The target was an HPt domain-containing protein from Cloacibacillus porcorum. Its site was a mostly helical surface where nonpolar side chains lay among charged and polar ones.

Target sequence: MNHLNKELLVSAGIDYDGGVRRFMGNAPLFEKMLCKFLTDQSFSEARKSFESCEWQSFMRNVHTLKGLSGNLSINVIYHTASQIVSLLRADDIEGAKALFPSLEEEYGAVSKAIGLAAEADRR

Starting minibinder, 76 residues: MTALEKGKIYIREILEALEKDLLTKKQAEAKKKEAEAVKKQFLKDAKEEGGDPEEIREIKDSFIDVILLLTVFFSN

In silico complex, binder last:
Amino acid sequence: MNHLNKELLVSAGIDYDGGVRRFMGNAPLFEKMLCKFLTDQSFSEARKSFESCEWQSFMRNVHTLKGLSGNLSINVIYHTASQIVSLLRADDIEGAKALFPSLEEEYGAVSKAIGLAAEADRR
Amino acid sequence: MTALEKGKIYIREILEALEKDLLTKKQAEAKKKEAEAVKKQFLKDAKEEGGDPEEIREIKDSFIDVILLLTVFFSN
């Protein structure tokens, strides 16, 4: 990964150096797993559950997204997803709903950065 | 080798297998079950050896991480 690609990821809220360290210095694997994050359905399923007011399904999908984000050091998503899960466990549905737009924005920014970094890497 | 050293080597081998696409879905399921058992034994052995608590926690988290990867990215 060149310096520009790393800066795109960091500015979107990915702790790149922390992620590589978490993968025992295996940067190629860390980057491969960031790309696989784009194919994970947890966010799209969370959005569907949110729109359907299916709060148990919403919590399960956000909890999966939290785990993946933590594993991949996508700290911005991890923190917001953690807050949503905590609120849902406390039966504070309105609090969780209030945070979902932030999660949507963060997911969009992270996904865009990963996509741009992957496209630049192919060049 | 200490339990910490064994744990690091075990995790590194799984990460390399994942990087190189060396696991089928069936092999990943078997590896997940193996990793759960190895994690349990690691925690027991590392505590008995008096290993650094922070290093033990870091390796424990690495086990949790690879188990999640084996679960999520091979479930489809």

Helix 1 of the binder lay against target Phe23, Pro28 and Leu29 and the loop residues Met24 and Asn26. Helix 3 met target Arg22, Phe23, Met33, Lys36, Leu68 and Asn71, and a binder loop reached target Lys32. All structures and outcomes here came from computation, with nothing measured in an assay.

## Candidate 1: D65Y and L68F

In binder helix 3, Asp65 had formed a salt bridge with target Arg22, and Leu68 had rested against target Asn71. Replacing both was predicted to be neutral. Tyr65 touched target Arg22, Phe23 and Asn71, hydrogen bonding to the Asn71 backbone, while Phe68 met target Leu68 and Asn71. The added packing may only have offset the lost salt bridge or the cost of fitting two rings.

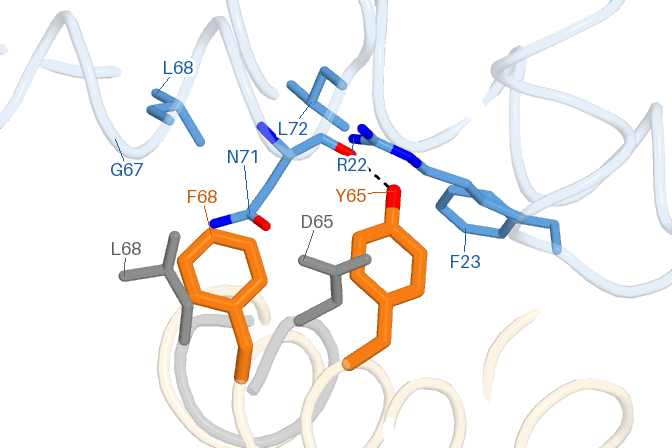
D65Y and L68F near target Arg22, Phe23, Leu68 and Asn71, with old side chains gray, new ones orange and target residues blue. Here and below, any dashes link polar atoms that lie close in one sampled model; some don't hold up in repeat predictions, and the text doesn't count them.

## Candidate 2: K8Y and E19L

In helix 1, Lys8 had lain against target Met24, while Glu19 had hydrogen bonded to target Asn26 and touched Pro28 and Leu29. The substitutions were predicted to weaken binding. The candidate could not be placed reliably on the target, so there were no contacts to explain the loss or assign it to either change.

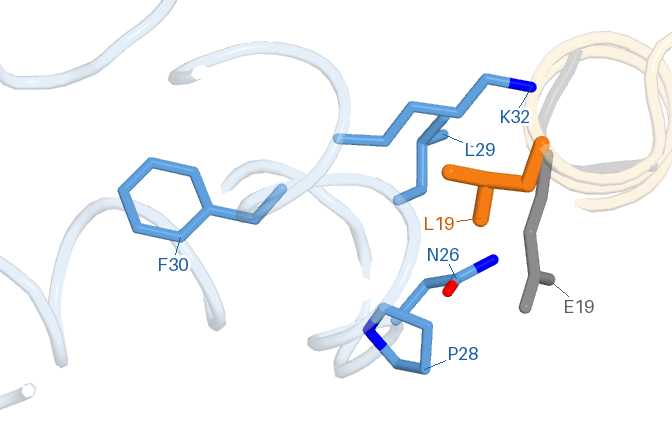
E19L laid onto the earlier design's pose, near target Asn26, Pro28 and Leu29.

## Candidate 3: E19A and D65V

Binder Glu19 had hydrogen bonded to target Asn26, and Asp65 had paired with target Arg22. Exchanging both acids for small nonpolar residues was predicted to be neutral, so the starting design stayed. Ala19 touched target Leu29 and made a backbone hydrogen bond to Lys32, and Val65 met target Arg22, Phe23 and Asn71. Binder Ser62 gained a hydrogen bond to the target Arg22 backbone, but binder Leu18 left target Leu29. Gains and losses may have cancelled.

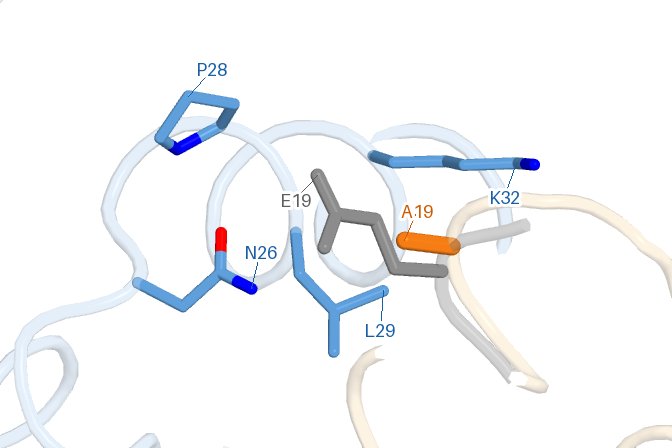
E19A beside target Asn26, Pro28, Leu29 and Lys32.

## Candidate 4: D65V and L68F

These substitutions again removed Asp65, the partner of target Arg22, and binder Leu68, the neighbour of target Asn71. Together they were predicted to strengthen binding greatly, and this became the best design so far. Val65 sat against target Arg22 and Phe23, and Phe68 covered target Leu68 and Asn71. Binder Ser62 gained contact with target Met24 and a hydrogen bond to the Arg22 backbone.

Only position 65 differed from candidate 1, so valine was favored over tyrosine alongside Phe68. A compact side chain probably let the helix settle better.

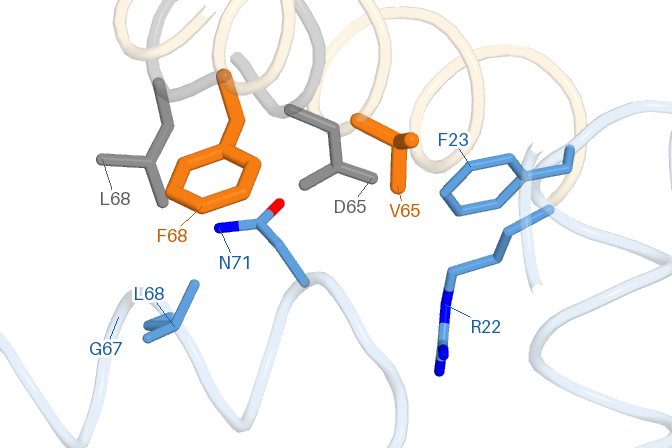
D65V and L68F against target Arg22, Phe23, Leu68 and Asn71.

## Candidate 5: K8L and F68H

Binder Lys8 had touched target Met24, and Phe68 had covered target Leu68 and Asn71. This pair was predicted to be strongly deleterious. Leu8 and His68 kept those partners, and His68 added a hydrogen bond to Asn71, although binder Ser62 lost target Met24. A more polar ring may have suited the target leucine poorly, but the loss of Lys8 could also have mattered.

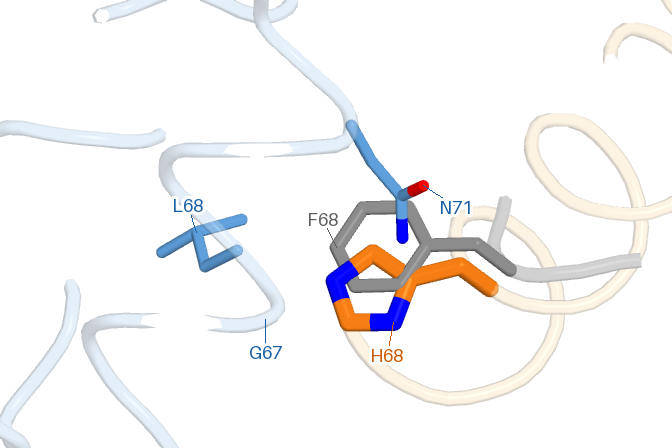
F68H next to target Gly67, Leu68 and Asn71.

## Candidate 6: E16S and V72F

In the best design so far, Glu16 of helix 1 had only grazed target Asn26, and Val72 of helix 3 had scarcely reached target Met33. The candidate was predicted to be highly beneficial, and both substitutions were carried forward with D65V and L68F.

Ser16 remained marginal, whereas Phe72 lay among target Met33, Lys36, Leu68 and Leu72. Binder Ser75 also gained a backbone hydrogen bond to target Lys36. The ring probably filled a largely nonpolar hollow that valine was too short to occupy, though neither substitution was tried alone.

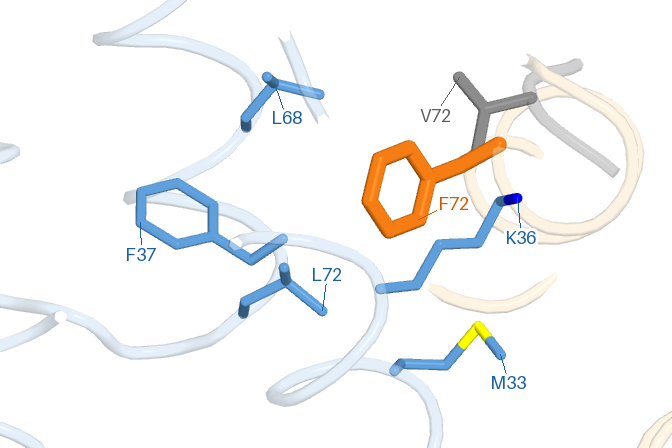
V72F among target Met33, Lys36, Phe37, Leu68 and Leu72.

## Candidate 7: F72Q and F73Q

Binder Phe72 had occupied that hollow, and its neighbour Phe73 had rested on target Leu29, Lys32 and Met33. Two glutamines were predicted to weaken binding. Neither held a consistent contact with the target, and binder Leu18, Phe68 and Ser75 also lost contacts. Flexible polar amides were probably a poor replacement for at least one of the rings on this nonpolar surface.

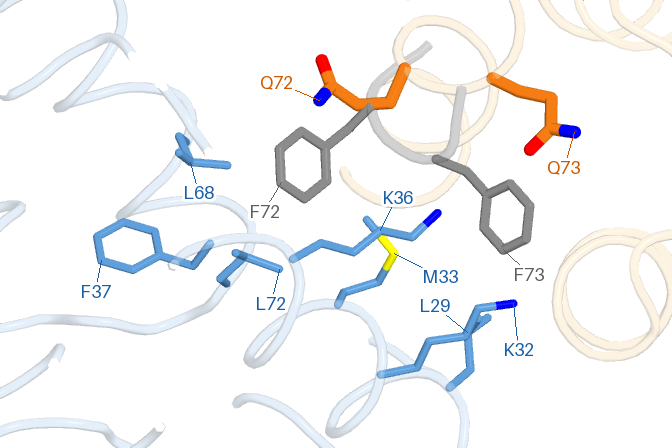
F72Q and F73Q facing target Leu29, Met33, Lys36, Leu68 and Leu72.

## Candidate 8: L15E and I59M

Leu15 in helix 1 had nestled against target Phe23, Met24 and Leu29, and Ile59 in helix 3 had also touched Met24. The change was predicted to be deleterious. Glu15 retained only Leu29, Met59 hardly reached Met24, and binder Leu18 and Phe73 both left target Leu29. Placing a charge in a hydrophobic cluster was a likely cost, possibly compounded by looser packing at position 59.

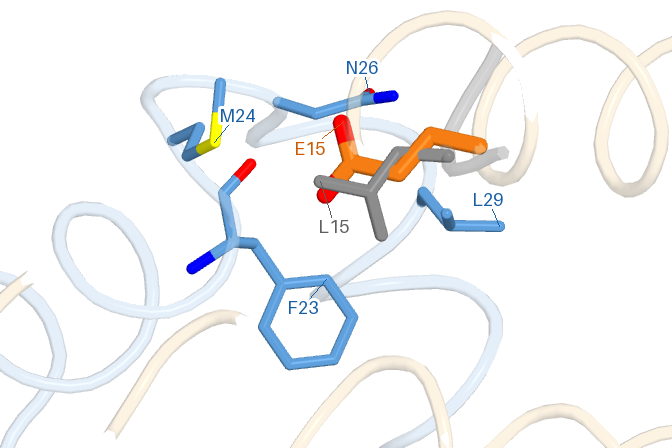
L15E near target Phe23, Met24, Asn26 and Leu29.

## Candidate 9: I11W and F68N

Ile11 in helix 1 had contacted target Met24, while binder Phe68 by now spanned target Leu68, Asn71 and Leu72. Weaker binding was predicted for this candidate. Trp11 still met Met24. Asn68 hydrogen bonded to Asn71 but lost both leucines, and binder Val65 and Phe72 gave up some packing. As with histidine, a hydrogen bond seemed not to repay the loss of the phenyl ring, though the bulky tryptophan may have contributed.

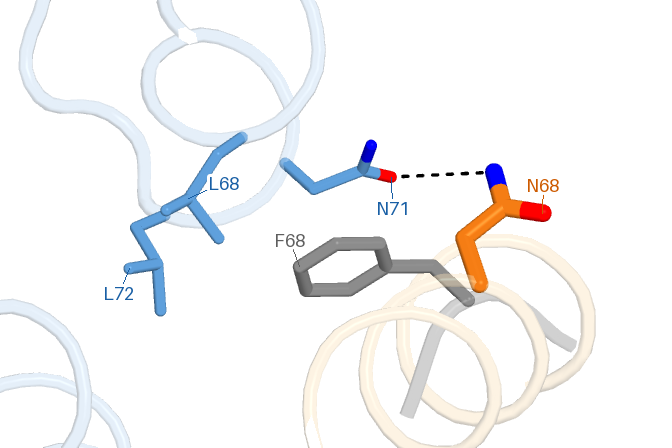
F68N beside target Leu68, Asn71 and Leu72.

## Candidate 10: E19G and S62H

Binder Glu19 had hydrogen bonded to target Asn26 and touched Leu29. Ser62, in helix 3, had bonded to the target Arg22 backbone and touched Met24. The predicted effect was neutral, and neither substitution was kept. Gly19 only brushed Leu29. His62 preserved the serine's contacts and also leaned on Arg22, while binder Ile59 and Asp61 lost their packing on target Met24 and Arg22, respectively. The bond to Asn26 appeared dispensable, unless the histidine compensated for it.

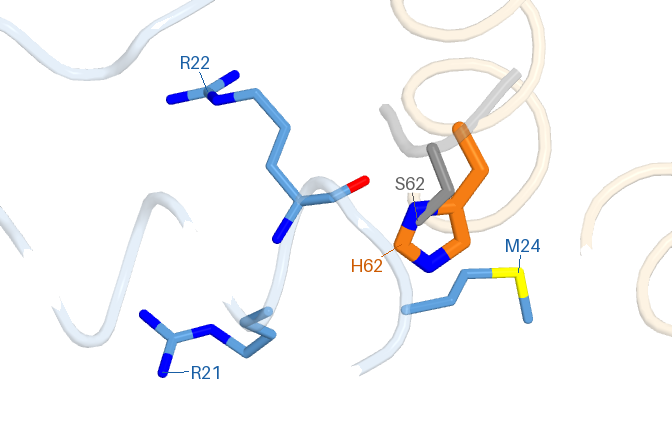
S62H alongside target Arg21, Arg22 and Met24.

## Candidate 11: D21N and F73H

Asp21, in a binder loop, had formed a salt bridge with target Lys32, and Phe73 had covered target Leu29, Lys32 and Met33. These substitutions were predicted to be neutral and were not retained. Asn21 held Lys32 through a hydrogen bond, and His73 touched only Met33. This suggested that neither the charge at 21 nor the wider packing at 73 was essential.

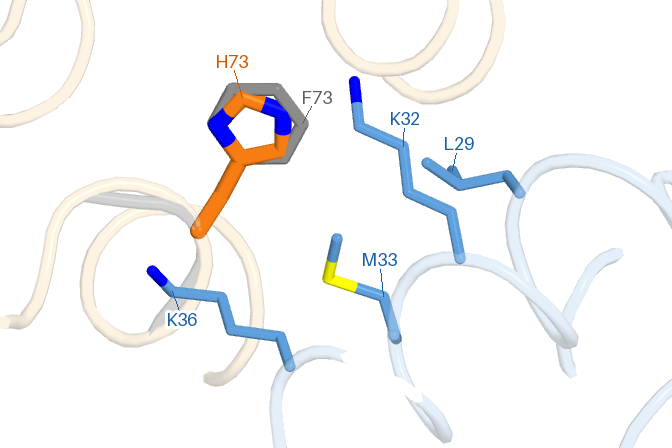
F73H near target Leu29, Lys32, Met33 and Lys36.

## Candidate 12: L69M and F74I

In helix 3, Leu69 had sat against target Phe23 and Met33, while Phe74 had only skimmed target Lys36. Binding was predicted to weaken sharply. Met69 kept both partners and added target Leu29, and Ile74 made no lasting contact. However, binder Phe72 lost target Leu68 and Leu72, and binder Leu18 lost target Leu29. The longer methionine may have nudged the helix out of position, or Phe74 may have supported the binder's own fold.

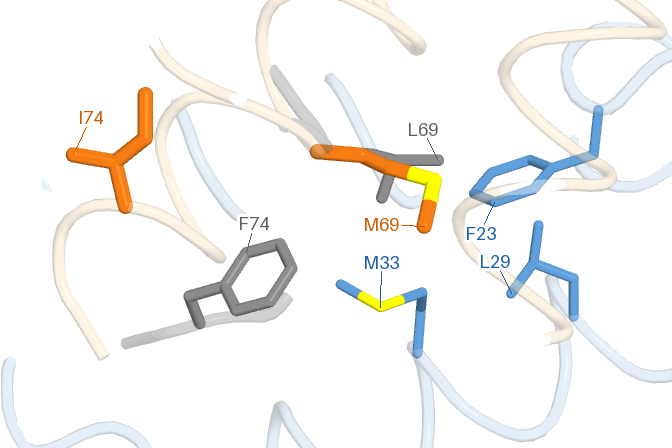
L69M and F74I with target Phe23, Leu29 and Met33.

## Candidate 13: D21Q and V65E

Binder Asp21 had paired with target Lys32, and Val65 had rested on target Arg22 and Phe23. Replacing them was predicted to be deleterious. Gln21 scarcely reached Lys32, while Glu65 formed a salt bridge with Arg22 and touched target Phe23 and Asn71. The new bridge apparently did not cover the cost of releasing Lys32, of putting a long charged residue beside Phe23, or of both.

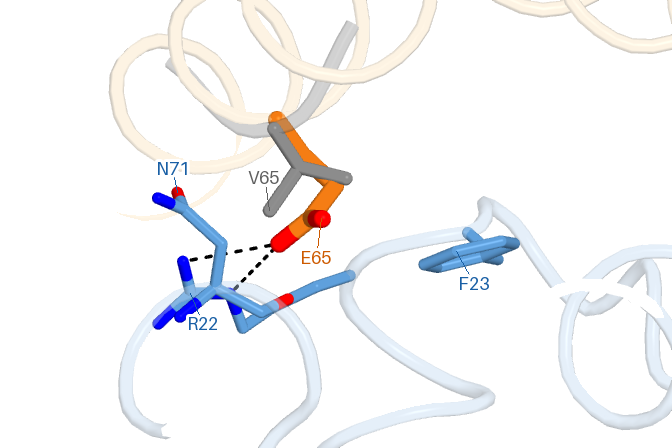
V65E next to target Arg22, Phe23 and Asn71.

## Candidate 14: S62H and F73N

Binder Ser62 had engaged target Met24 and the Arg22 backbone, and Phe73 had lain across target Leu29, Lys32 and Met33. The pair was predicted to be neutral, leaving the best design so far unchanged. His62 behaved as in candidate 10, Asn73 kept only Met33, and binder Phe72 gained target Phe37. This tolerance for an amide at 73 suggested that candidate 7 had suffered mainly from losing Phe72.

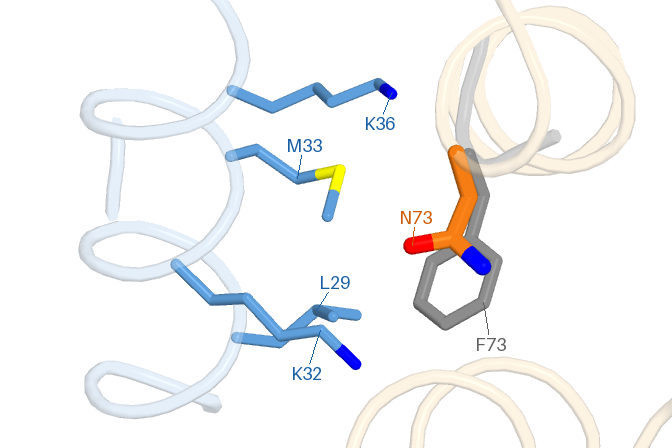
F73N facing target Leu29, Lys32, Met33 and Lys36.

## Candidate 15: F73W and S75D

Binder Phe73 had touched target Leu29, Lys32 and Met33, and Ser75, in the loop after helix 3, had made a backbone hydrogen bond to target Lys36. The substitutions were predicted to be severely deleterious. Trp73 kept the same partners, but Asp75 had no stable contact, and binder Phe68 and Phe72 both lost target Leu72. Either the larger ring or the altered helix end may have lifted those phenylalanines from their seats.

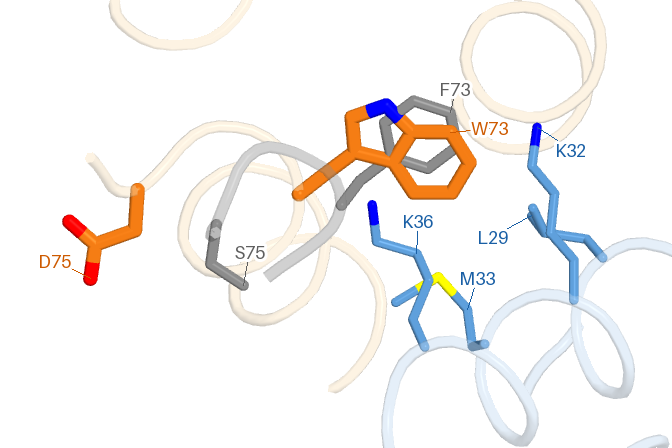
F73W and S75D near target Leu29, Lys32, Met33 and Lys36.

## Candidate 16: E19T and F72E

Binder Glu19 had contacted target Asn26 and Leu29, and Phe72 had lain among target Met33, Lys36, Leu68 and Leu72. This candidate was predicted to weaken binding greatly. Thr19 kept the hydrogen bond to Asn26, but Glu72 found no consistent partner, even with target Lys36 nearby. Binder Phe73 moved onto target Lys36 and Leu68, suggesting a shifted helix. Since position 19 had tolerated alanine and glycine, the charge facing the nonpolar hollow was the likelier cause.

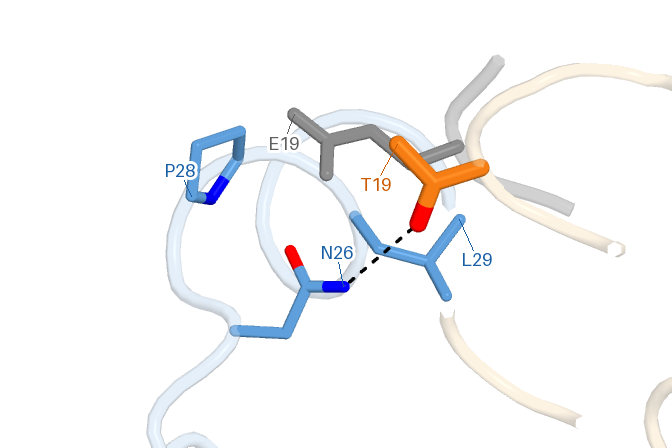
E19T beside target Asn26, Pro28 and Leu29.

## The resulting design

The best design overall was candidate 6, carrying E16S, D65V, L68F and V72F. It was predicted to bind far more strongly than the start, with a confidently modelled interface.

Final sequence: MTALEKGKIYIREILSALEKDLLTKKQAEAKKKEAEAVKKQFLKDAKEEGGDPEEIREIKDSFIVVIFLLTFFFSN

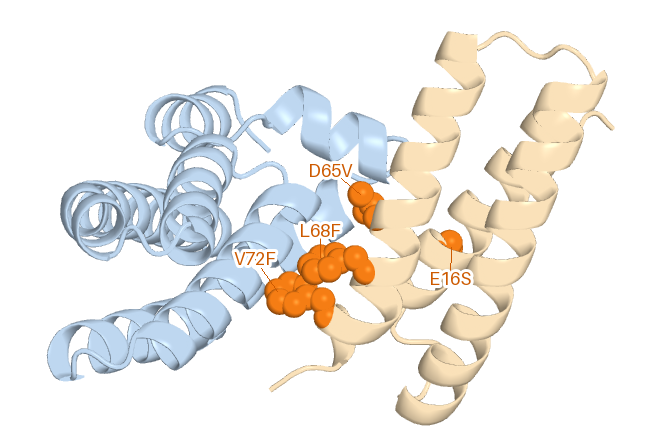
The whole final complex, with the target pale blue, the binder pale orange and the side chains that differ from the start as orange spheres.

The predictions favored a closely fitted hydrophobic face on binder helix 3. This meant phenylalanine at 72 among target Met33, Lys36, Leu68 and Leu72, phenylalanine at 68 over target Leu68, Asn71 and Leu72, a compact valine at 65 against target Arg22 and Phe23, and leucine at 69 on target Phe23 and Met33. Elsewhere they favored leucine at 15 against target Phe23, Met24 and Leu29, and a short polar residue at 21 able to bond with target Lys32. Binder position 19 tolerated small residues, 62 tolerated histidine, and 73 tolerated histidine or asparagine.

Because substitutions came in pairs, most of these preferences were inferred. The predictions disfavored polar or charged residues at binder positions 15, 68 and 72, even where a hydrogen bond was gained. They also disfavored changes around positions 69 and 73 to 75 that drew binder Phe68 or Phe72 away from the target's leucines.